# Substitutions in an antibody Fv against an EthD domain protein

One glutamate stands out on the target, an EthD domain-containing protein from Actinomycetes. Set in a largely helical site rich in alanine, it forms a salt bridge with the starting antibody's heavy chain and a hydrogen bond with the light chain backbone.

Target: MVYQLTALYHHPDDVAAFEKHYTETHVPLTLALPGIRSLDVQRLGPGLDGSEPAYHQVVTLTFDSAEAVAQALATPAGETVLADIPNAAPNGVEILAGEVRSHL

Starting Fv: VH: QVQLVQSGAEVKETGESLNISCKVSGNISILLYVSWVRQMPGNGLEWMGRILLRTLETNYRPSFQGHVTISADKSTSTAYLQWRSLKASDTAMYYCARRAIDLSRIRGFSYDNEIWGQGTMVTVSS VL: EIVMTQSPLTLPVTPGAPASISCRSSQSYPNPVGYRLIDWYLQKPGQSPQLLIYLASYLASGVPDRFSGSGSGTDFTLKISRVEAEDVGVYYCMQAFYIYDFGQGTRLEIK

Backbone model:
Amino acid sequence: MVYQLTALYHHPDDVAAFEKHYTETHVPLTLALPGIRSLDVQRLGPGLDGSEPAYHQVVTLTFDSAEAVAQALATPAGETVLADIPNAAPNGVEILAGEVRSHL
Amino acid sequence: QVQLVQSGAEVKETGESLNISCKVSGNISILLYVSWVRQMPGNGLEWMGRILLRTLETNYRPSFQGHVTISADKSTSTAYLQWRSLKASDTAMYYCARRAIDLSRIRGFSYDNEIWGQGTMVTVSS
Amino acid sequence: EIVMTQSPLTLPVTPGAPASISCRSSQSYPNPVGYRLIDWYLQKPGQSPQLLIYLASYLASGVPDRFSGSGSGTDFTLKISRVEAEDVGVYYCMQAFYIYDFGQGTRLEIK
């Protein structure tokens, strides 16, 4: 059983500055979280109907459990990631969380 | 709603043990910390340590490590500050404070309202 | 541990006047994104402390916008644009990175 955080990033005003900070600073900080299993970034394009996406990107973090997330975020590495969120998401980010149920 | 209710004032003698409590009411987020803060008479605030309610992991200011124990009961959402042997210098007001980080907020994260308990006055006579 | 040094320690203010309190950190913890984990608190007479500002510049819920926070690196400032009688009390800065450290406090008084 795994647990995921899903981060929905709002469109930045300055895309180049966003991509530079996110890739060069926020990603390395996030990968340093103890217990992180994966970090996947989905850069959104047009929807299946051709519409403009509501968010710039969707990011999924995978951990073993909700307890693992809490443990990771309560470390100095975790507090650094949290403090960087205003820099990484200048127009905001929505973060959702839940257990993963697989249906194959 | 989140509320913090601390146990009542204590009058003790040196060498006695003591356990004071801080009950957190309302929703418990995955990142809910309870801190203990000491204020000696006529002095400023001193952070003593914290506990993460989800995991029960603690972090202490080094000067308080080994002098007090911070613990919690997840089933009652109650945090504790404990002494095995009180000293006269432990006479102080003790606050608990909870901080929850709300990761679901639109336009980034923010702290949930930080809430402080009413304080527990501990008086230790020699 | 980080030492947080506040100035001034006592601040008498005429009602309606602006006020400014500074806070300097020793900067002992590494932070690759800059040091932004500074909170400000007010303890009114006879009351528990209350959070005013977090992350150096964000207002806590319910705090009037006459309060503002700023700063970077090791130098941080709390400002009150127009002091009111209800603002009397002791103001603390606190570094909030992992192990928390309060400043010594600034007592704001109406003169």
């Amino acid at each position: 059983m795994v647990y995921q955080l899903t981060a929905l990033y709002h469109h930045p005003d300055d895309v180049a500055a966003f991509e530079k900070h996110y890739t060069e600073t926020h990603v390395p900080l996030t990968l340093a979280l103890p217990g992180i299993r994966s970090l996947d970034v989905q850069r959104l394009g047009p929807g299946l109907d051709g519409s403009e996406p509501a968010y710039h990107q969707v990011v999924t973090l995978t951990f073993d459990s909700a307890e693992a997330v809490a443990q990771a975020l309560a470390t100095p590495a975790g507090e650094t990631v949290l403090a960087d969120i205003p820099n990484a998401a200048p127009n905001g980010v929505e973060i959702l969380a839940g257990e993963v149920r697989s249906h194959l | 709603q989140v509320q913090l209710v601390q146990s009542g004032a204590e009058v003790k003698e040196t060498g006695e043990s003591l356990n004071i409590s801080c009950k957190v009411s309302g929703n418990i987020s995955i990142l809910l910390y309870v801190s203990w803060v000491r204020q000696m008479p006529g002095n400023g605030l001193e952070w003593m340590g914290r506990i993460l309610l989800r995991t029960l992991e603690t972090n202490y200011r080094p000067s308080f490590q080994g002098h007090v124990t911070i613990s919690a009961d997840k089933s009652t959402s109650t945090a504790y500050l404990q002494w095995r042997s009180l000293k006269a210098s432990d006479t102080a007001m003790y606050y608990c404070a909870r901080r929850a980080i709300d990761l679901s907020r639109i336009r980034g994260f923010s702290y949930d309202n930080e809430i402080w308990g009413q304080g527990t006055m501990v008086t230790v006579s020699s | 541990e980080i030492v947080m040094t506040q100035s001034p320690l006592t601040l008498p203010v005429t009602p309606g006047a602006p006020a400014s309190i500074s806070c300097r950190s020793s900067q002992s913890y590494p932070n690759p994104v800059g040091y932004r984990l500074i909170d400000w608190y007010l303890q009114k007479p006879g009351q528990s402390p209350q959070l005013l500002i977090y992350l150096a510049s964000y207002l806590a819920s319910g705090v009037p916008d006459r309060f503002s926070g700023s700063g970077s690196g090791t130098d941080f400032t709390l400002k009150i644009s127009r002091v009111e009688a209800e603002d009397v009390g002791v103001y603390y800065c606190m570094q909030a990175f992992y192990i928390y450290d309060f400043g010594q406090g600034t007592r704001l008084e109406i003169k």

That glutamate is target E79. Antibody residues are marked heavy or light and numbered sequentially along each chain. Every structure and shift in binding here comes from computation, not experiment. Each variant is built on, and compared with, the best design so far, called the baseline.

## Heavy R54→H and light Y98→W

Heavy R54 in CDR-H2 pairs with target E67 and rests on A70. Light Y98 in CDR-L3 covers target T75 and P76, its backbone bonding to E79. Computed binding holds about level, and the baseline stays.

Histidine touches target E67 without a salt bridge, tryptophan reproduces tyrosine's contacts, and heavy R50 loses its hydrogen bond to the target A74 backbone. The E67 salt bridge appears dispensable.

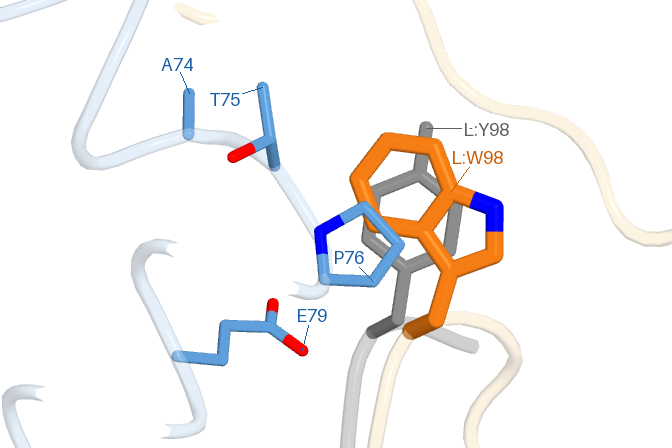
Light Y98→W beside target A74, T75, P76 and E79, with the old side chain gray, the new one orange and target residues blue. Only one of the repeated predictions is pictured each time, with dashes for its possible hydrogen bonds; the discussion ignores those that don't recur across predictions.

## Heavy R105→I and light V33→K

Heavy R105 in CDR-H3 grazes target V93 and E94, while light V33 in CDR-L1 lies against target D84. The variant comes out far behind in the prediction and is dropped.

It cannot be placed reliably on the target, so contacts explain nothing here, and neither substitution can be singled out.

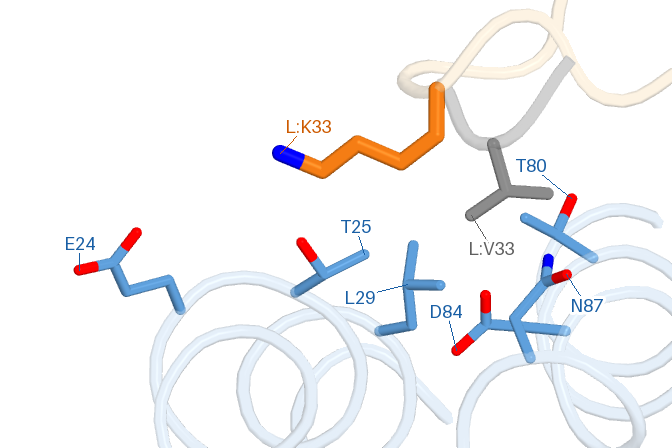
Light V33→K with target L29, T80, D84 and N87 among the residues drawn.

## Heavy S104→T and light Y98→G

Heavy S104 in CDR-H3 brushes target I95, and light Y98 engages target T75, P76 and E79. Computed binding goes down sharply, so neither substitution is kept.

Threonine finds no lasting contact, glycine loses the E79 hydrogen bond, and heavy I30 leaves target A66 and A70. Glycine may loosen CDR-L3, though the branched threonine could also disturb CDR-H3.

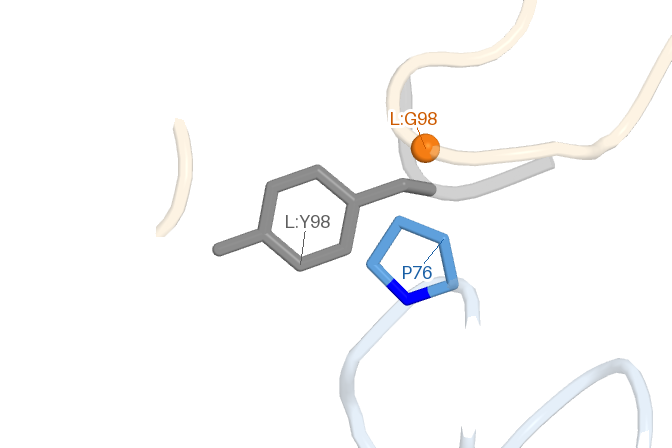
Light Y98→G near target P76, with the old binder overlaid on the new pose.

## Heavy R54→Y and light R36→N

Heavy R54 meets target E67 and A70, while light R36 in CDR-L1 skims target A83 and N87. The pair is predicted to be tolerated, leaving the baseline unchanged.

Tyrosine spreads over target A66, E67 and A70, heavy I30 gives up A66, and asparagine has no stable partner. Ring packing may offset the lost salt bridge.

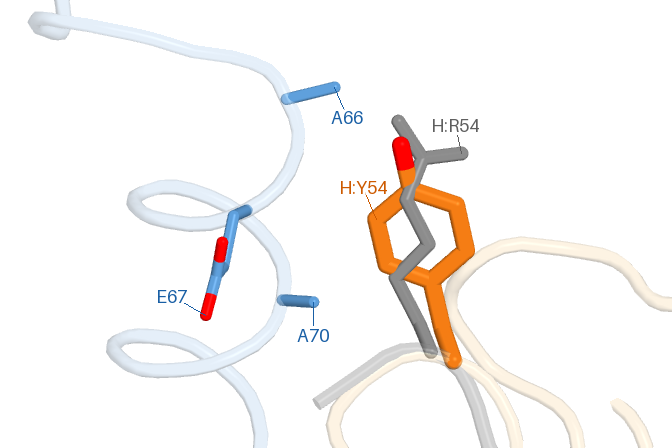
Heavy R54→Y beside target A66, E67 and A70.

## Heavy T55→A and heavy R105→Y

Heavy T55 in CDR-H2 leans on target Q71, and heavy R105 only just reaches target V93 and E94. This variant is a poorer predicted binder and is set aside.

Alanine merely grazes target A70 and tyrosine holds no contact, although heavy Y33 gains a hydrogen bond to the target L73 backbone. Alanine is probably too short for Q71, but losing the arginine may also matter.

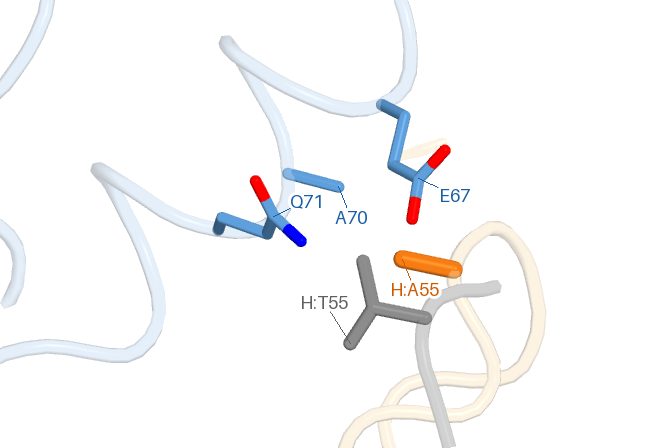
Heavy T55→A beside target E67, A70 and Q71.

## Heavy L103→G and heavy G108→E

In CDR-H3, heavy L103 lightly touches target L73, L82 and I95, and heavy G108 shares a backbone hydrogen bond with target V93. The substitutions are predicted to be severely damaging and are discarded.

Neither new residue stays in contact. Light Y35 engages target D84, but heavy I30, light V33 and light L37 all lose packing. Removing leucine's bulk or adding charge near a nonpolar patch may shift the whole interface.

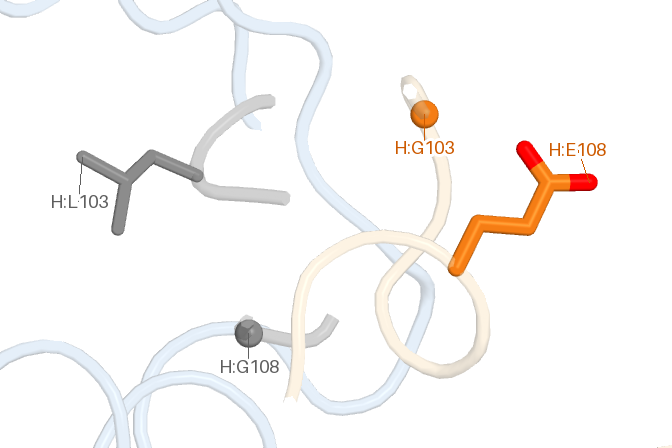
Heavy L103→G and G108→E, with the old binder overlaid on the new pose and no target residue near enough to draw.

## Heavy I106→R and heavy R107→H

Both CDR-H3 residues brush target V93, and heavy I106 also skims target E94. The prediction is roughly a tie, so the baseline stands.

The new arginine bonds backbone to backbone with target V93, while histidine grazes I85 and V93. Heavy R54, R105 and F109 gain packing, and heavy I30 loses target A70. The contacts do not explain why these gains bring no advantage.

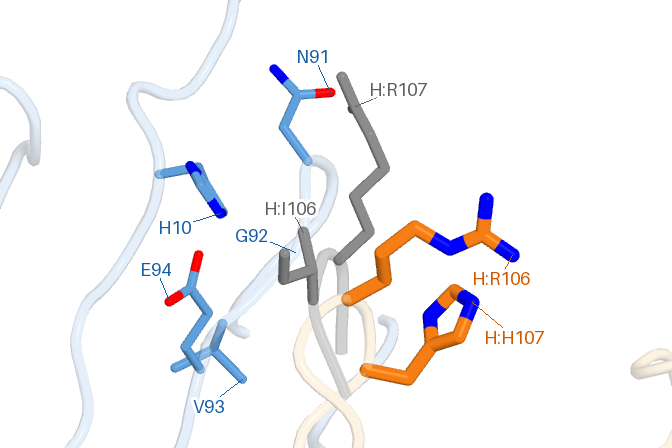
Heavy I106→R and R107→H near target H10, N91, G92, V93 and E94.

## Heavy T55→I and heavy G108→P

Heavy T55 sits against target Q71, and heavy G108 bonds to the target V93 backbone. Computed binding goes up, and this variant becomes the baseline.

Isoleucine spans target E67, A70 and Q71, proline rests on target I85, and heavy F109 reaches target A83. The V93 hydrogen bond disappears, as does that between heavy E57 and target Q71. Broader nonpolar packing, perhaps with a stiffer loop, seems to outweigh those losses, though the substitutions' shares cannot be separated.

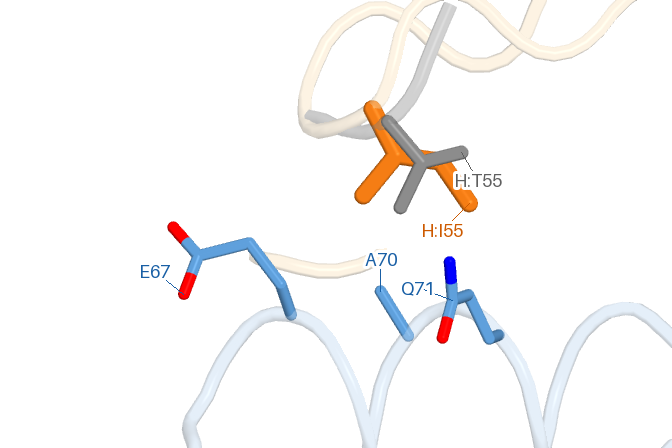
Heavy T55→I beside target E67, A70 and Q71.

## Light L37→T and light Y98→D

Light L37 in CDR-L1 covers target A83, while light Y98 meets target T75, P76 and E79. The variant falls behind the baseline in the prediction and is not kept.

Threonine hardly reaches A83, which gains light Y35 but loses heavy F109. Aspartate retains only the backbone bond to E79. Thinner packing and a negative charge near that glutamate are both plausible costs.

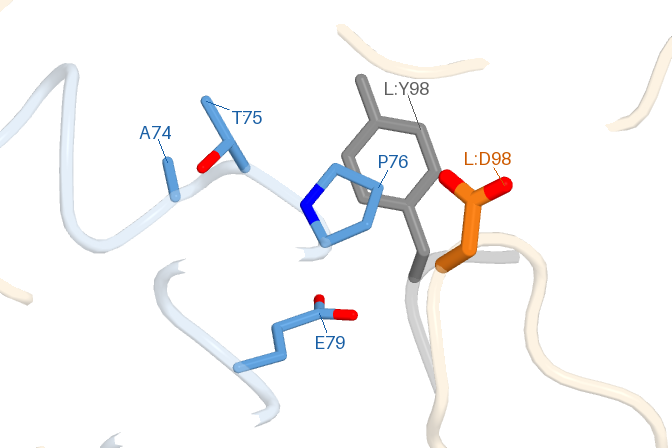
Light Y98→D beside target A74, T75, P76 and E79.

## Heavy F109→G and light I99→T

Heavy F109 in CDR-H3 presses on target L82 and A83, whereas light I99 in CDR-L3 has no consistent contact. Computed binding goes down, and the baseline stays.

Neither replacement engages the target. Heavy S104 gains a backbone bond with target I95, and heavy I106 replaces heavy P108 on target I85. The loop seems to rearrange without making up for the missing ring.

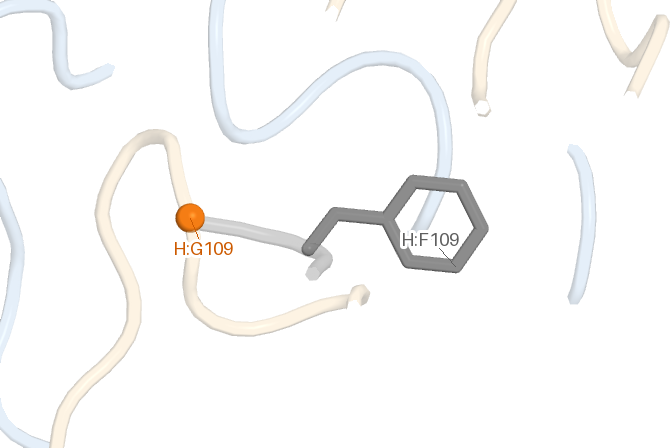
Heavy F109→G, with the old binder overlaid on the new pose and no target residue within drawing range.

## Heavy L31→R and heavy S104→T

Heavy L31 in CDR-H1 lies on target L73, and heavy S104 has no regular partner in this baseline. The result is a far poorer predicted binder and is dropped.

No dependable pose emerges. Arginine may suit the hydrophobic L73 surface badly, but heavy S104→T also accompanies an earlier steep decline and could contribute.

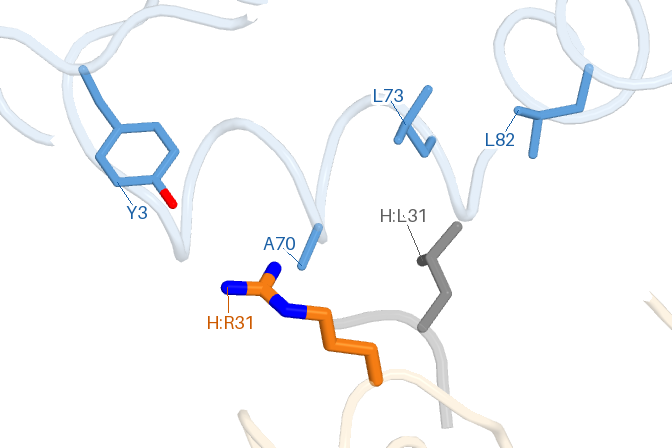
Heavy L31→R near target Y3, A70, L73 and L82, with the variant overlaid on the earlier design's pose.

## Light P32→S and light Y98→S

Light P32 in CDR-L1 grazes target L29, while light Y98 covers target T75 and P76 and bonds to E79. Predicted binding is about unchanged, and the baseline is retained.

Light S32 brushes target T25, and light S98 keeps the backbone bond. Light L37 replaces light F97 against E79, and heavy F109 loses target A83. The tyrosine ring thus looks optional, although the aspartate variant suggests that keeping the bond is no guarantee.

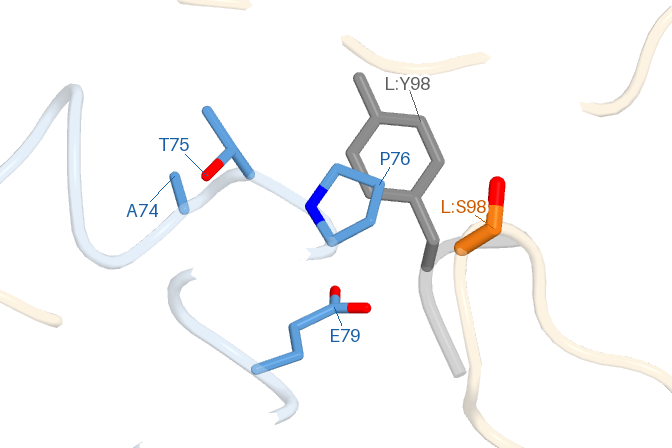
Light Y98→S beside target A74, T75, P76 and E79.

## Heavy I30→S and light L55→N

Heavy I30 in CDR-H1 nestles against target A66, V69 and A70, and light L55 in CDR-L2 skims target A83 and P86. The pair is predicted to be damaging and is left behind.

Both polar replacements lose touch with the target, and heavy F109 leaves A83. These nonpolar helix surfaces probably prefer hydrophobic partners.

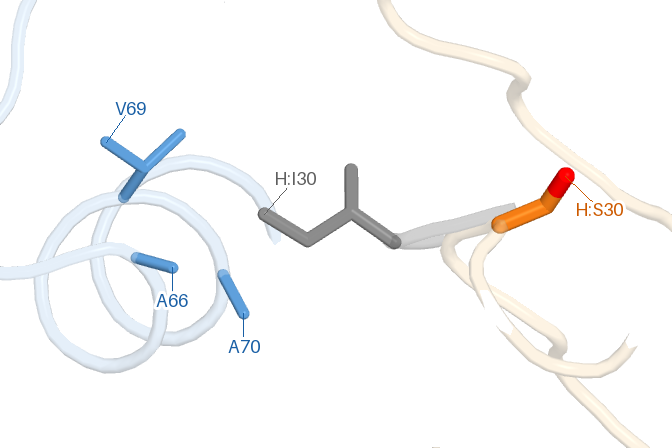
Heavy I30→S beside target A66, V69 and A70.

## Heavy R54→Y and heavy I106→V

Heavy R54 pairs with target E67 and touches A70, while heavy I106 has no persistent contact. The variant comes out ahead in the prediction and becomes the baseline.

Tyrosine lies on target A66 and E67. Valine meets target G92 and bonds backbone to backbone with V93. Earlier variants have this tyrosine or this bond without a gain, so the benefit may come from valine's fit, the pairing, or the presence of heavy I55 and P108.

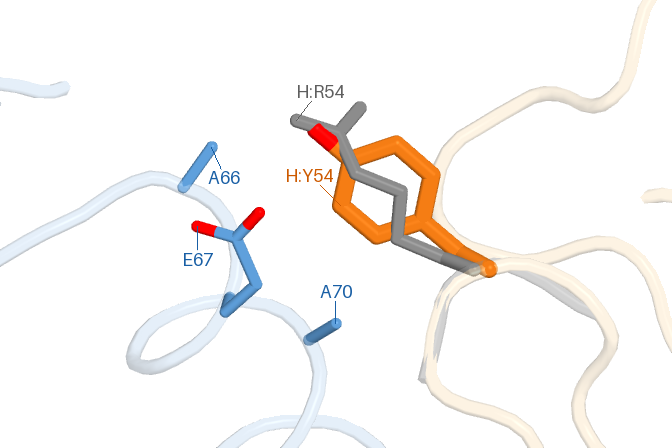
Heavy R54→Y with target A66, E67 and A70.

## The design with heavy R54→Y, T55→I, I106→V and G108→P

This baseline is the best design overall and a far better predicted binder than the start. Its interface is modelled with moderate confidence.

Final Fv: VH: QVQLVQSGAEVKETGESLNISCKVSGNISILLYVSWVRQMPGNGLEWMGRILLYILETNYRPSFQGHVTISADKSTSTAYLQWRSLKASDTAMYYCARRAIDLSRVRPFSYDNEIWGQGTMVTVSS VL: EIVMTQSPLTLPVTPGAPASISCRSSQSYPNPVGYRLIDWYLQKPGQSPQLLIYLASYLASGVPDRFSGSGSGTDFTLKISRVEAEDVGVYYCMQAFYIYDFGQGTRLEIK

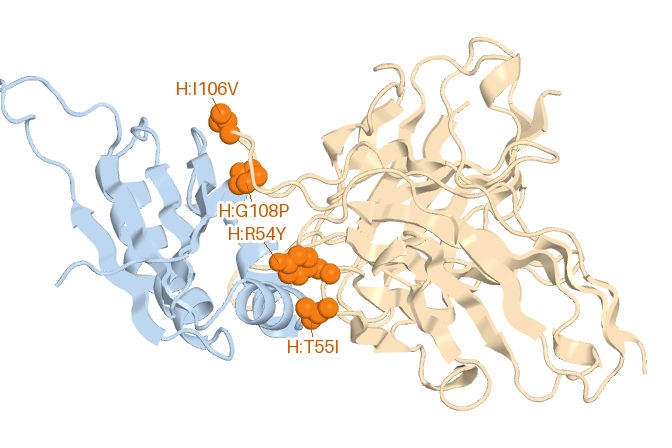
The whole final complex, with the target pale blue, the binder pale orange and side chains that differ from the start as orange spheres.

## What the target wants

The predictions favor hydrophobic cover over the target's helices: heavy I30 on V69 and A70, heavy L31 on L73, heavy I55 across E67 to Q71, heavy F109 on L82 and light L37 on A83. Heavy position 54 needs no positive charge, and tyrosine fits there. In CDR-H3, they favor compact nonpolar residues, with heavy P108 against target I85 and heavy V106 along the strand at target V93. Target E79 keeps its salt bridge with heavy R50 and its bond to the backbone of light position 98, where tyrosine, tryptophan and serine all appear acceptable.

Because the substitutions come in pairs, individual preferences remain inferences. The predictions disfavor variants that shrink heavy I30, T55 or F109, put glycine at heavy 103 or light 98, or add charge at heavy 31, heavy 108, light 33 or light 98. Heavy S104→T and replacements of heavy R105 also warrant caution.